Biochemist: The binder covers a mostly helical surface, with both nonpolar and charged patches, on a MarR family DNA-binding transcriptional regulator from Eubacteriales.

The target sequence is MQRMEKLEGMDGRYLAFGLLFAASNRLETVGDRYLEELTAKQWYLLLCLTTFFERPPTLSQLAEQMGSSRQNVKQLALKLEKKGFVALMRDESDRRALRVGPTEQLAAYQARRQERDGAFVEQLFAGVAPEELAAANRLLLALCNRLEEMER

The starting minibinder, 64 residues long, is GEREKREGVGVRVRALERLLRYLFGASEETVEREARRFRRFLIENEIYDPTKPLKAMAAFAAAQ

The two are predicted to dock like this:
Amino acid sequence: MQRMEKLEGMDGRYLAFGLLFAASNRLETVGDRYLEELTAKQWYLLLCLTTFFERPPTLSQLAEQMGSSRQNVKQLALKLEKKGFVALMRDESDRRALRVGPTEQLAAYQARRQERDGAFVEQLFAGVAPEELAAANRLLLALCNRLEEMER
Amino acid sequence: GEREKREGVGVRVRALERLLRYLFGASEETVEREARRFRRFLIENEIYDPTKPLKAMAAFAAAQ
Repeated sequence: MQRMEKLEGMDGRYLAFGLLFAASNRLETVGDRYLEELTAKQWYLLLCLTTFFERPPTLSQLAEQMGSSRQNVKQLALKLEKKGFVALMRDESDRRALRVGPTEQLAAYQARRQERDGAFVEQLFAGVAPEELAAANRLLLALCNRLEEMER
Repeated sequence: GEREKREGVGVRVRALERLLRYLFGASEETVEREARRFRRFLIENEIYDPTKPLKAMAAFAAAQ
């Protein structure tokens, strides 16, 4: 009887789909506690802002980089503006567009936090073999590309 | 053109440099070495679009 063999062949796609959500949710929960003054989503906004943009991006540009909606990014940015970490500005060429710029207070904060924030990432991936990380990066990249294709 | 390709590569190389310094605490020697390798990778693989630096970095890491 071959039924037991077929039951052992669980479709890894459904497992990976579920683990993607679970890992993301747990990362947010643990990250929120570790970062103290910031939520994980706020922290990720600031990382994207200071890493990937040489001039203040529009909310739409920042949202594209983050893989989030413009409205979600606006809500995060407003909270960060209240904390003094970013400034929301009208775009000079299109007054309906808002741009997000980092402040000097953010630079000082990031300098104080650099070691601890780096340690969190290092700790998260502790014990992960280089080969496993490379394979994960290939998979996640493929999924991102596929999801972008599916948006059309 | 060639100017647009150089600028697109440059934007992503500088993003890598910032990430290495801030998040990974890399020495300037390490930043310079990895920036050179990444620039070469982008050119050799004709990856010039500046809009998706994280995806370019992931491809670079996977190729190492």

Structural biologist: All the structures and binding effects we discuss are computed, not measured.

Biochemist: The first step is V11A. The binder's Val11, in helix 1, grazes the target's Glu54. Might the variant be expected to bind more poorly?

Structural biologist: No, it should bind better, and it becomes the current lead. Alanine keeps the same faint contact, so the gain may instead reflect its greater preference for helices.

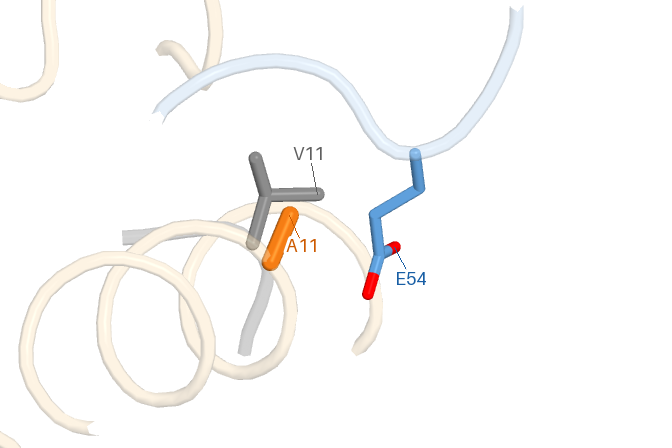
V11A beside target Glu54, with the old side chain gray, the new one orange and target residues blue. Only one of the repeated predictions is pictured each time, with dashes for its possible hydrogen bonds; only those that persist from model to model count as bonds in the text.

Biochemist: Next come Y22W and E29K. The binder's loop residue Tyr22 lies against target Leu47, Gln110 and Gln114, and hydrogen-bonds to Gln114 and Asp117. Glu29, in helix 2, has no lasting contact. Would you expect these to help engagement?

Structural biologist: No, they should hinder it greatly, and no reliable complex emerges. Tryptophan is bulkier and lacks tyrosine's hydroxyl, which may matter, though the substitutions are not separated.

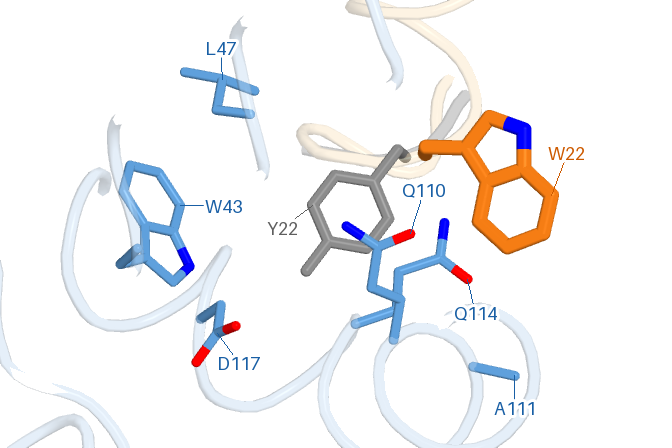
Y22W with target Trp43, Leu47, Gln110, Gln114 and Asp117.

Biochemist: Take L23D, K55H and M57W. The binder's loop residue Leu23 rests on target Trp43 and Val121. In helix 3, Met57 touches target Phe52, while Lys55 meets Leu141, hydrogen-bonds to Asn145 and pairs with Glu148. Do these enhance predicted binding?

Structural biologist: No, they reduce it sharply, leaving the placement uncertain. Putting a carboxylate against nonpolar side chains could be costly, as could losing lysine's charge or crowding Phe52.

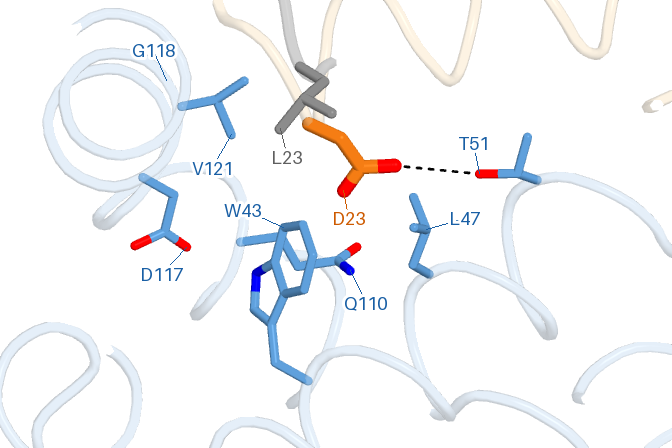
L23D with target Trp43, Leu47, Asp117 and Val121.

Biochemist: With L19Y and K55R, Lys55 changes again, along with helix 1's Leu19, which sits on target Thr51. Is this predicted to be tighter or looser than the current lead?

Structural biologist: Looser. Tyr19 touches Thr51 and Phe52, and Arg55 keeps Leu141 and Glu148 but loses the Asn145 bond. Binder Leu23 trades Val121 for Leu47, and Tyr22 stops packing against Gln114, so the larger side chains may shift the fit.

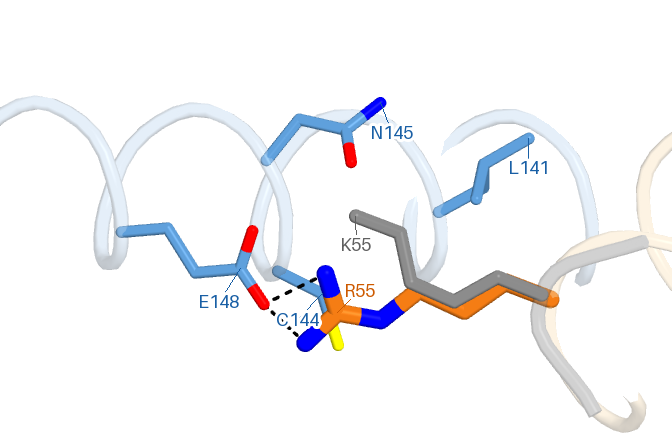
K55R with target Leu141, Asn145 and Glu148.

Biochemist: A11N and R21H both alter helix 1, where Ala11 brushes target Glu54 and Arg21's backbone hydrogen-bonds to target Gln114. Might binding be poorer?

Structural biologist: Yes, much poorer binding is expected, with no dependable arrangement. Both replacements favor helices less, which could unsettle this one.

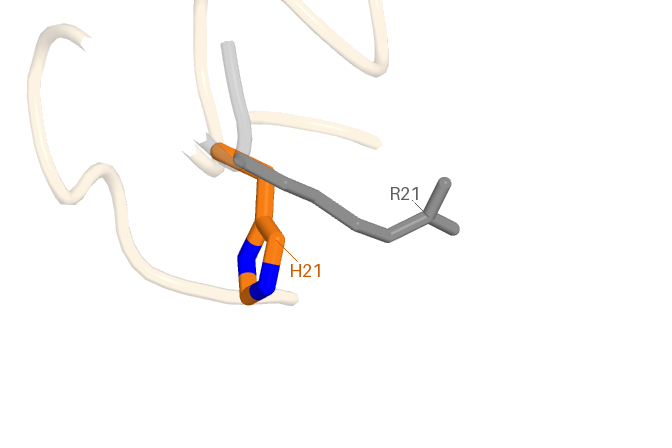
R21H, with no target residue close enough to draw.

Biochemist: Now G8A, L23P and R33Y. Gly8 in helix 1 and Arg33 in helix 2 make no steady contact, and Leu23 still rests on the target's Trp43 and Val121. Would you expect these to help?

Structural biologist: Yes, they should, and all three join the current lead. Pro23 lies against Trp43 and Asp117, and its backbone bonds to Gln114, replacing the bonds from binder residues 21 and 22. Tyr22 gains a hydrogen bond to Trp43. Ala8 and Tyr33 make no steady contact. Proline may brace the loop and alanine the helix, but neither is tested alone.

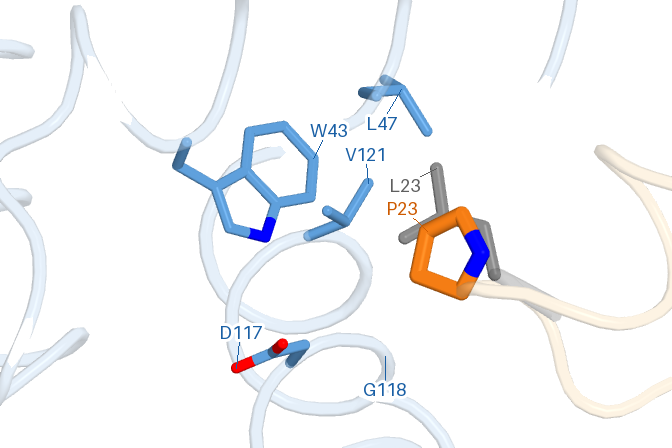
L23P with target Trp43, Leu47, Asp117 and Val121.

Biochemist: P23T replaces that proline beside target Trp43 and Asp117, and A62Q changes a helix 3 residue that skims target Arg138. Does the pair enhance predicted binding?

Structural biologist: No, it reduces it greatly, and the binder's position becomes doubtful. Position 23 may prefer a nonpolar side chain, as the aspartate variant also suggests, though Gln62 could contribute.

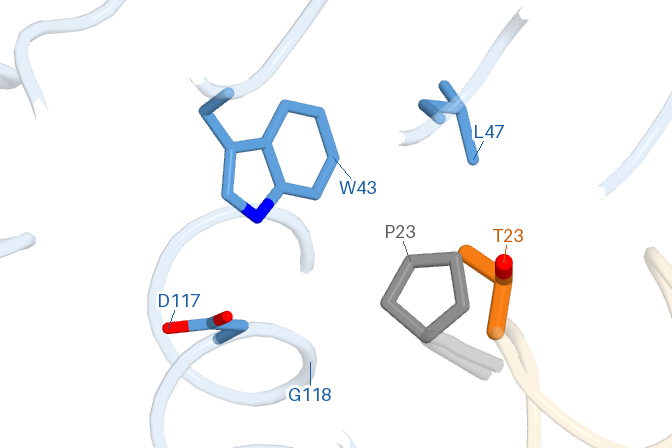
P23T with target Trp43, Leu47 and Asp117.

Biochemist: Consider Y22I and K55E. Tyr22 now bonds to target Trp43 and Asp117 amid Leu47, Gln110 and Gln114, while Lys55 touches Leu141. Is the prediction tighter or looser?

Structural biologist: Far looser, without a trustworthy complex. Isoleucine cannot make tyrosine's side-chain hydrogen bonds, and Glu55 may be repelled by the target's Glu148.

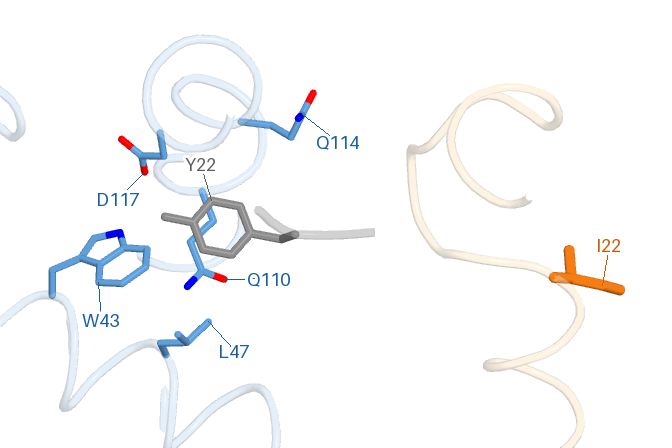
Y22I laid onto the earlier design's pose, with target Trp43, Leu47, Gln110, Gln114 and Asp117.

Biochemist: What about A15S and A26R? Ala15, in helix 1, nestles against target Thr51 and Phe52, and loop residue Ala26 has no regular partner. Might binding be poorer?

Structural biologist: No, it should be better, and both are carried forward. Ser15 keeps those contacts and hydrogen-bonds to Thr51's backbone, plausibly because its hydroxyl adds little bulk. Arg26 just reaches target Glu122 and may add some attraction.

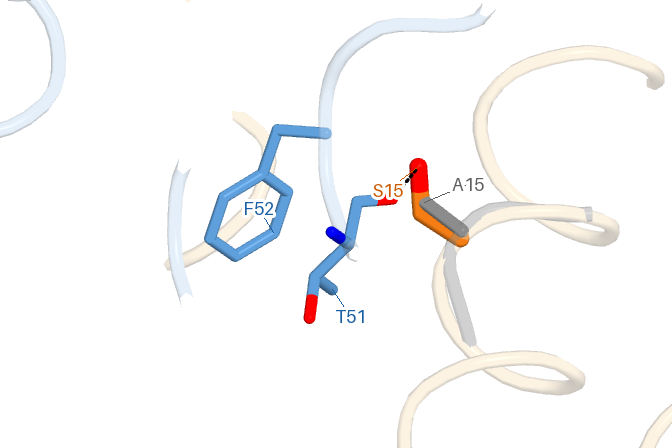
A15S with target Thr51 and Phe52.

Biochemist: L54Q changes the binder's Leu54, in helix 3, which leans on target Phe52. Would you expect it to help engagement?

Structural biologist: No, it should hinder it severely, and the docking becomes unreliable. This substitution is isolated, so the aromatic ring probably needs a nonpolar partner here.

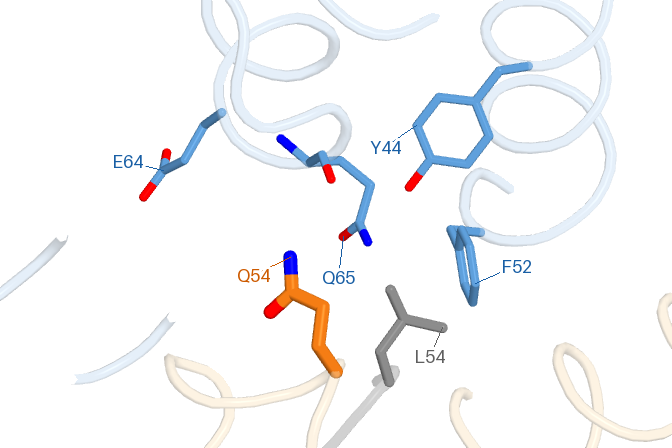
L54Q laid onto the earlier design's pose, with target Tyr44, Phe52 and Gln65.

Biochemist: Suppose L54Q, at that same contact, comes with E29A, where the binder has no steady partner. Is predicted binding enhanced?

Structural biologist: No, it falls far below the current lead, again without a settled complex. Ala29 apparently cannot offset the loss of leucine.

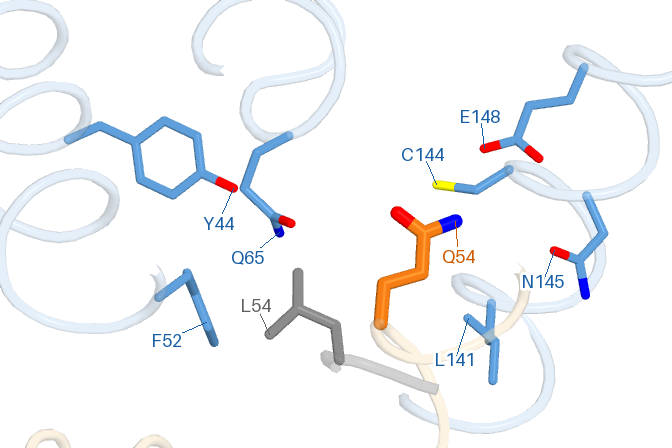
L54Q laid onto the earlier design's pose, with target Tyr44, Phe52, Gln65 and Leu141.

Biochemist: K5R and R12I change helix 1 residues with no lasting hold on the target. Is the variant modelled as tighter or looser?

Structural biologist: Tighter, and it becomes the current lead. Neither new residue holds the target either, so the contacts do not explain the gain.

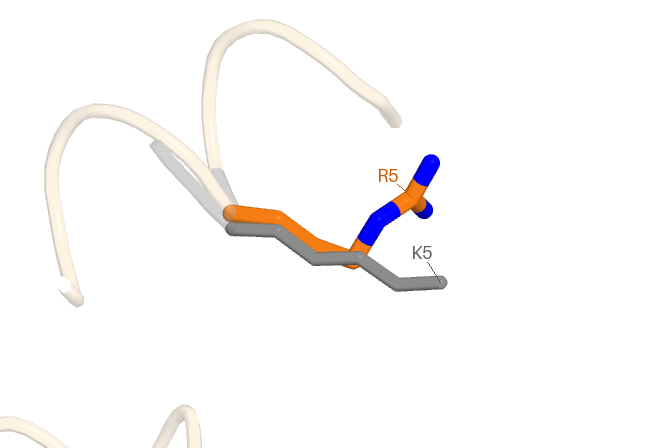
K5R, with no target residue close enough to draw.

Biochemist: Then R18E. Arg18, in helix 1, hydrogen-bonds to the backbone of target Thr50 and Thr51 and forms a salt bridge with Glu54. Might binding be poorer?

Structural biologist: Yes, poorer binding is expected. Glu18 merely touches Thr51. Binder Arg14 gives up its Glu54 salt bridge and bonds to Thr51's backbone, while Pro23 leaves Trp43. Backbone carbonyls and an acidic neighbor likely call for a positive hydrogen-bond donor.

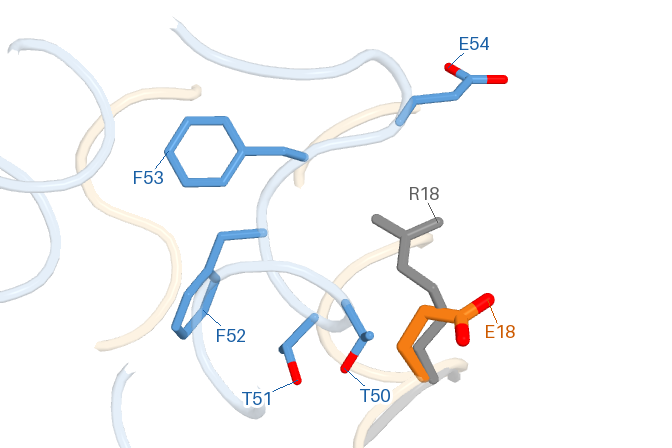
R18E with target Thr50, Thr51 and Glu54.

Biochemist: L16G, R37K and L54Q come together. Leu16 in helix 1 and Arg37 in helix 2 lack steady contacts, and Leu54 meets target Phe52. Would you expect these to help?

Structural biologist: No, they should hinder engagement badly, and no credible complex forms. L54Q alone could account for that, so we learn little about the others.

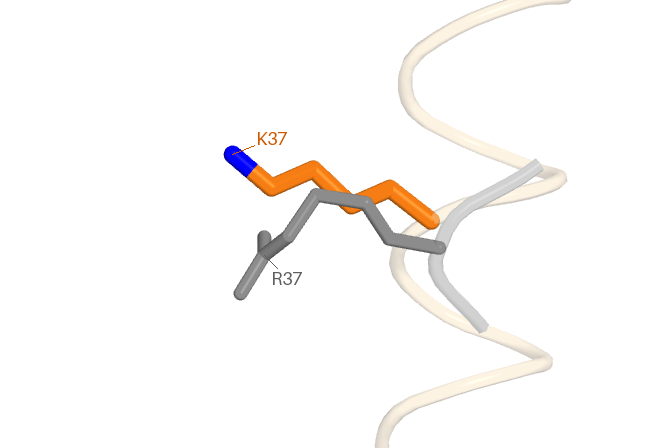
R37K laid onto the earlier design's pose, with no target residue close enough to draw.

Biochemist: In R21L with Y22S, Arg21 only brushes target Gln114, while Tyr22 bonds to Trp43 and Asp117. Does this enhance predicted binding?

Structural biologist: No, it reduces it greatly, and the pose is uncertain. Serine keeps a hydroxyl but probably lacks the ring's reach and packing surface.

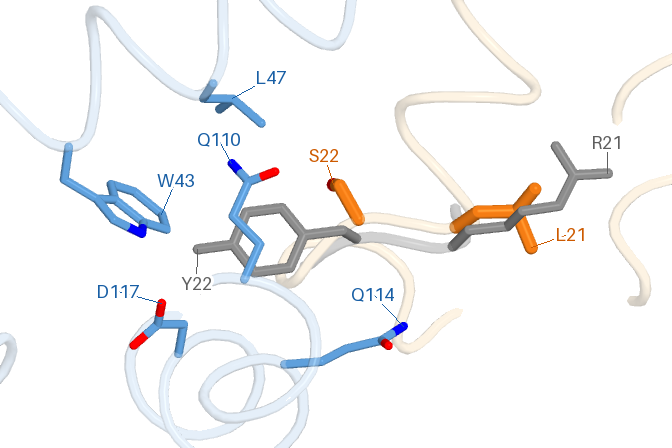
Y22S and R21L with target Trp43, Leu47, Gln114 and Asp117.

Biochemist: Take R14N, R18H and Y22R. Helix 1's Arg14 and Arg18 both pair with target Glu54, and Tyr22 spans Trp43 to Asp117. Is the prediction tighter or looser?

Structural biologist: Much looser, with no convincing placement. Removing the salt-bridging arginines and the aromatic ring together probably weakens both patches.

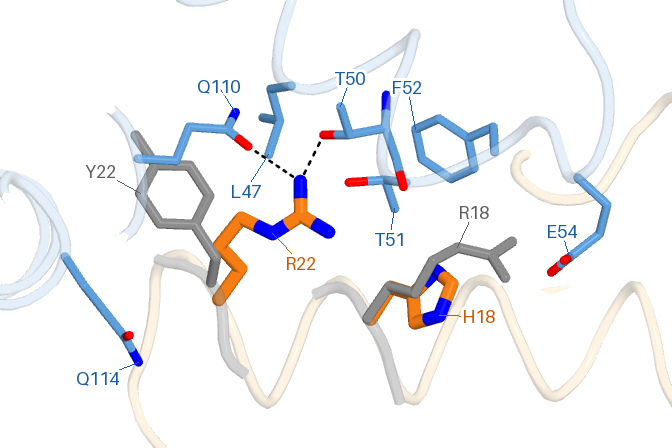
Y22R and R18H with target Leu47, Thr50, Thr51, Glu54 and Gln114.

Biochemist: Which design comes out best, and what does this target want?

Structural biologist: The best carries K5R, G8A, V11A, R12I, A15S, L23P, A26R and R33Y. It is predicted to bind far better than the start, with a confidently modelled interface.

Its sequence is GERERREAVGAIVRSLERLLRYPFGRSEETVEYEARRFRRFLIENEIYDPTKPLKAMAAFAAAQ

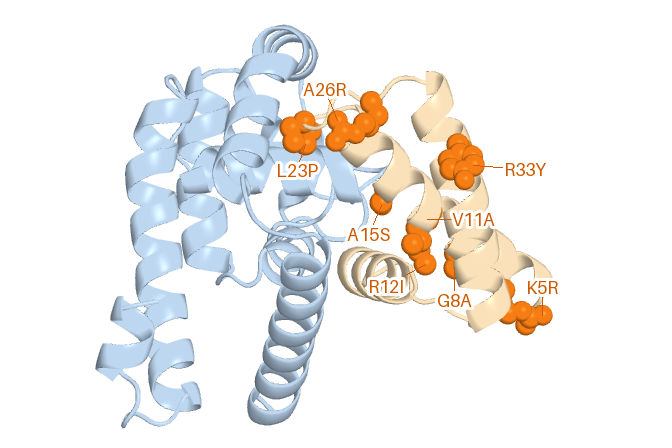
The final complex, with the target pale blue, the binder pale orange and side chains that differ from the start as orange spheres.

Structural biologist: The predictions favor arginines at binder positions 14 and 18 facing target Glu54, with small Ser15 and Leu19 against Thr51. In the loop, they favor Tyr22 bonding to Trp43 and Asp117, and Pro23 beside Trp43, while Phe24 covers Val121. On helix 3, they favor nonpolar Pro53 and Leu54 against Phe52, and Lys55 reaching Leu141, Asn145 and Glu148, which binder Lys52 also pairs with.

The clearest things to avoid are an acid at binder position 18 and a polar residue like glutamine at 54, each tested alone. Replacing Tyr22 or Lys55, or making position 23 polar, also looks unfavorable, although that evidence comes only from combined substitutions.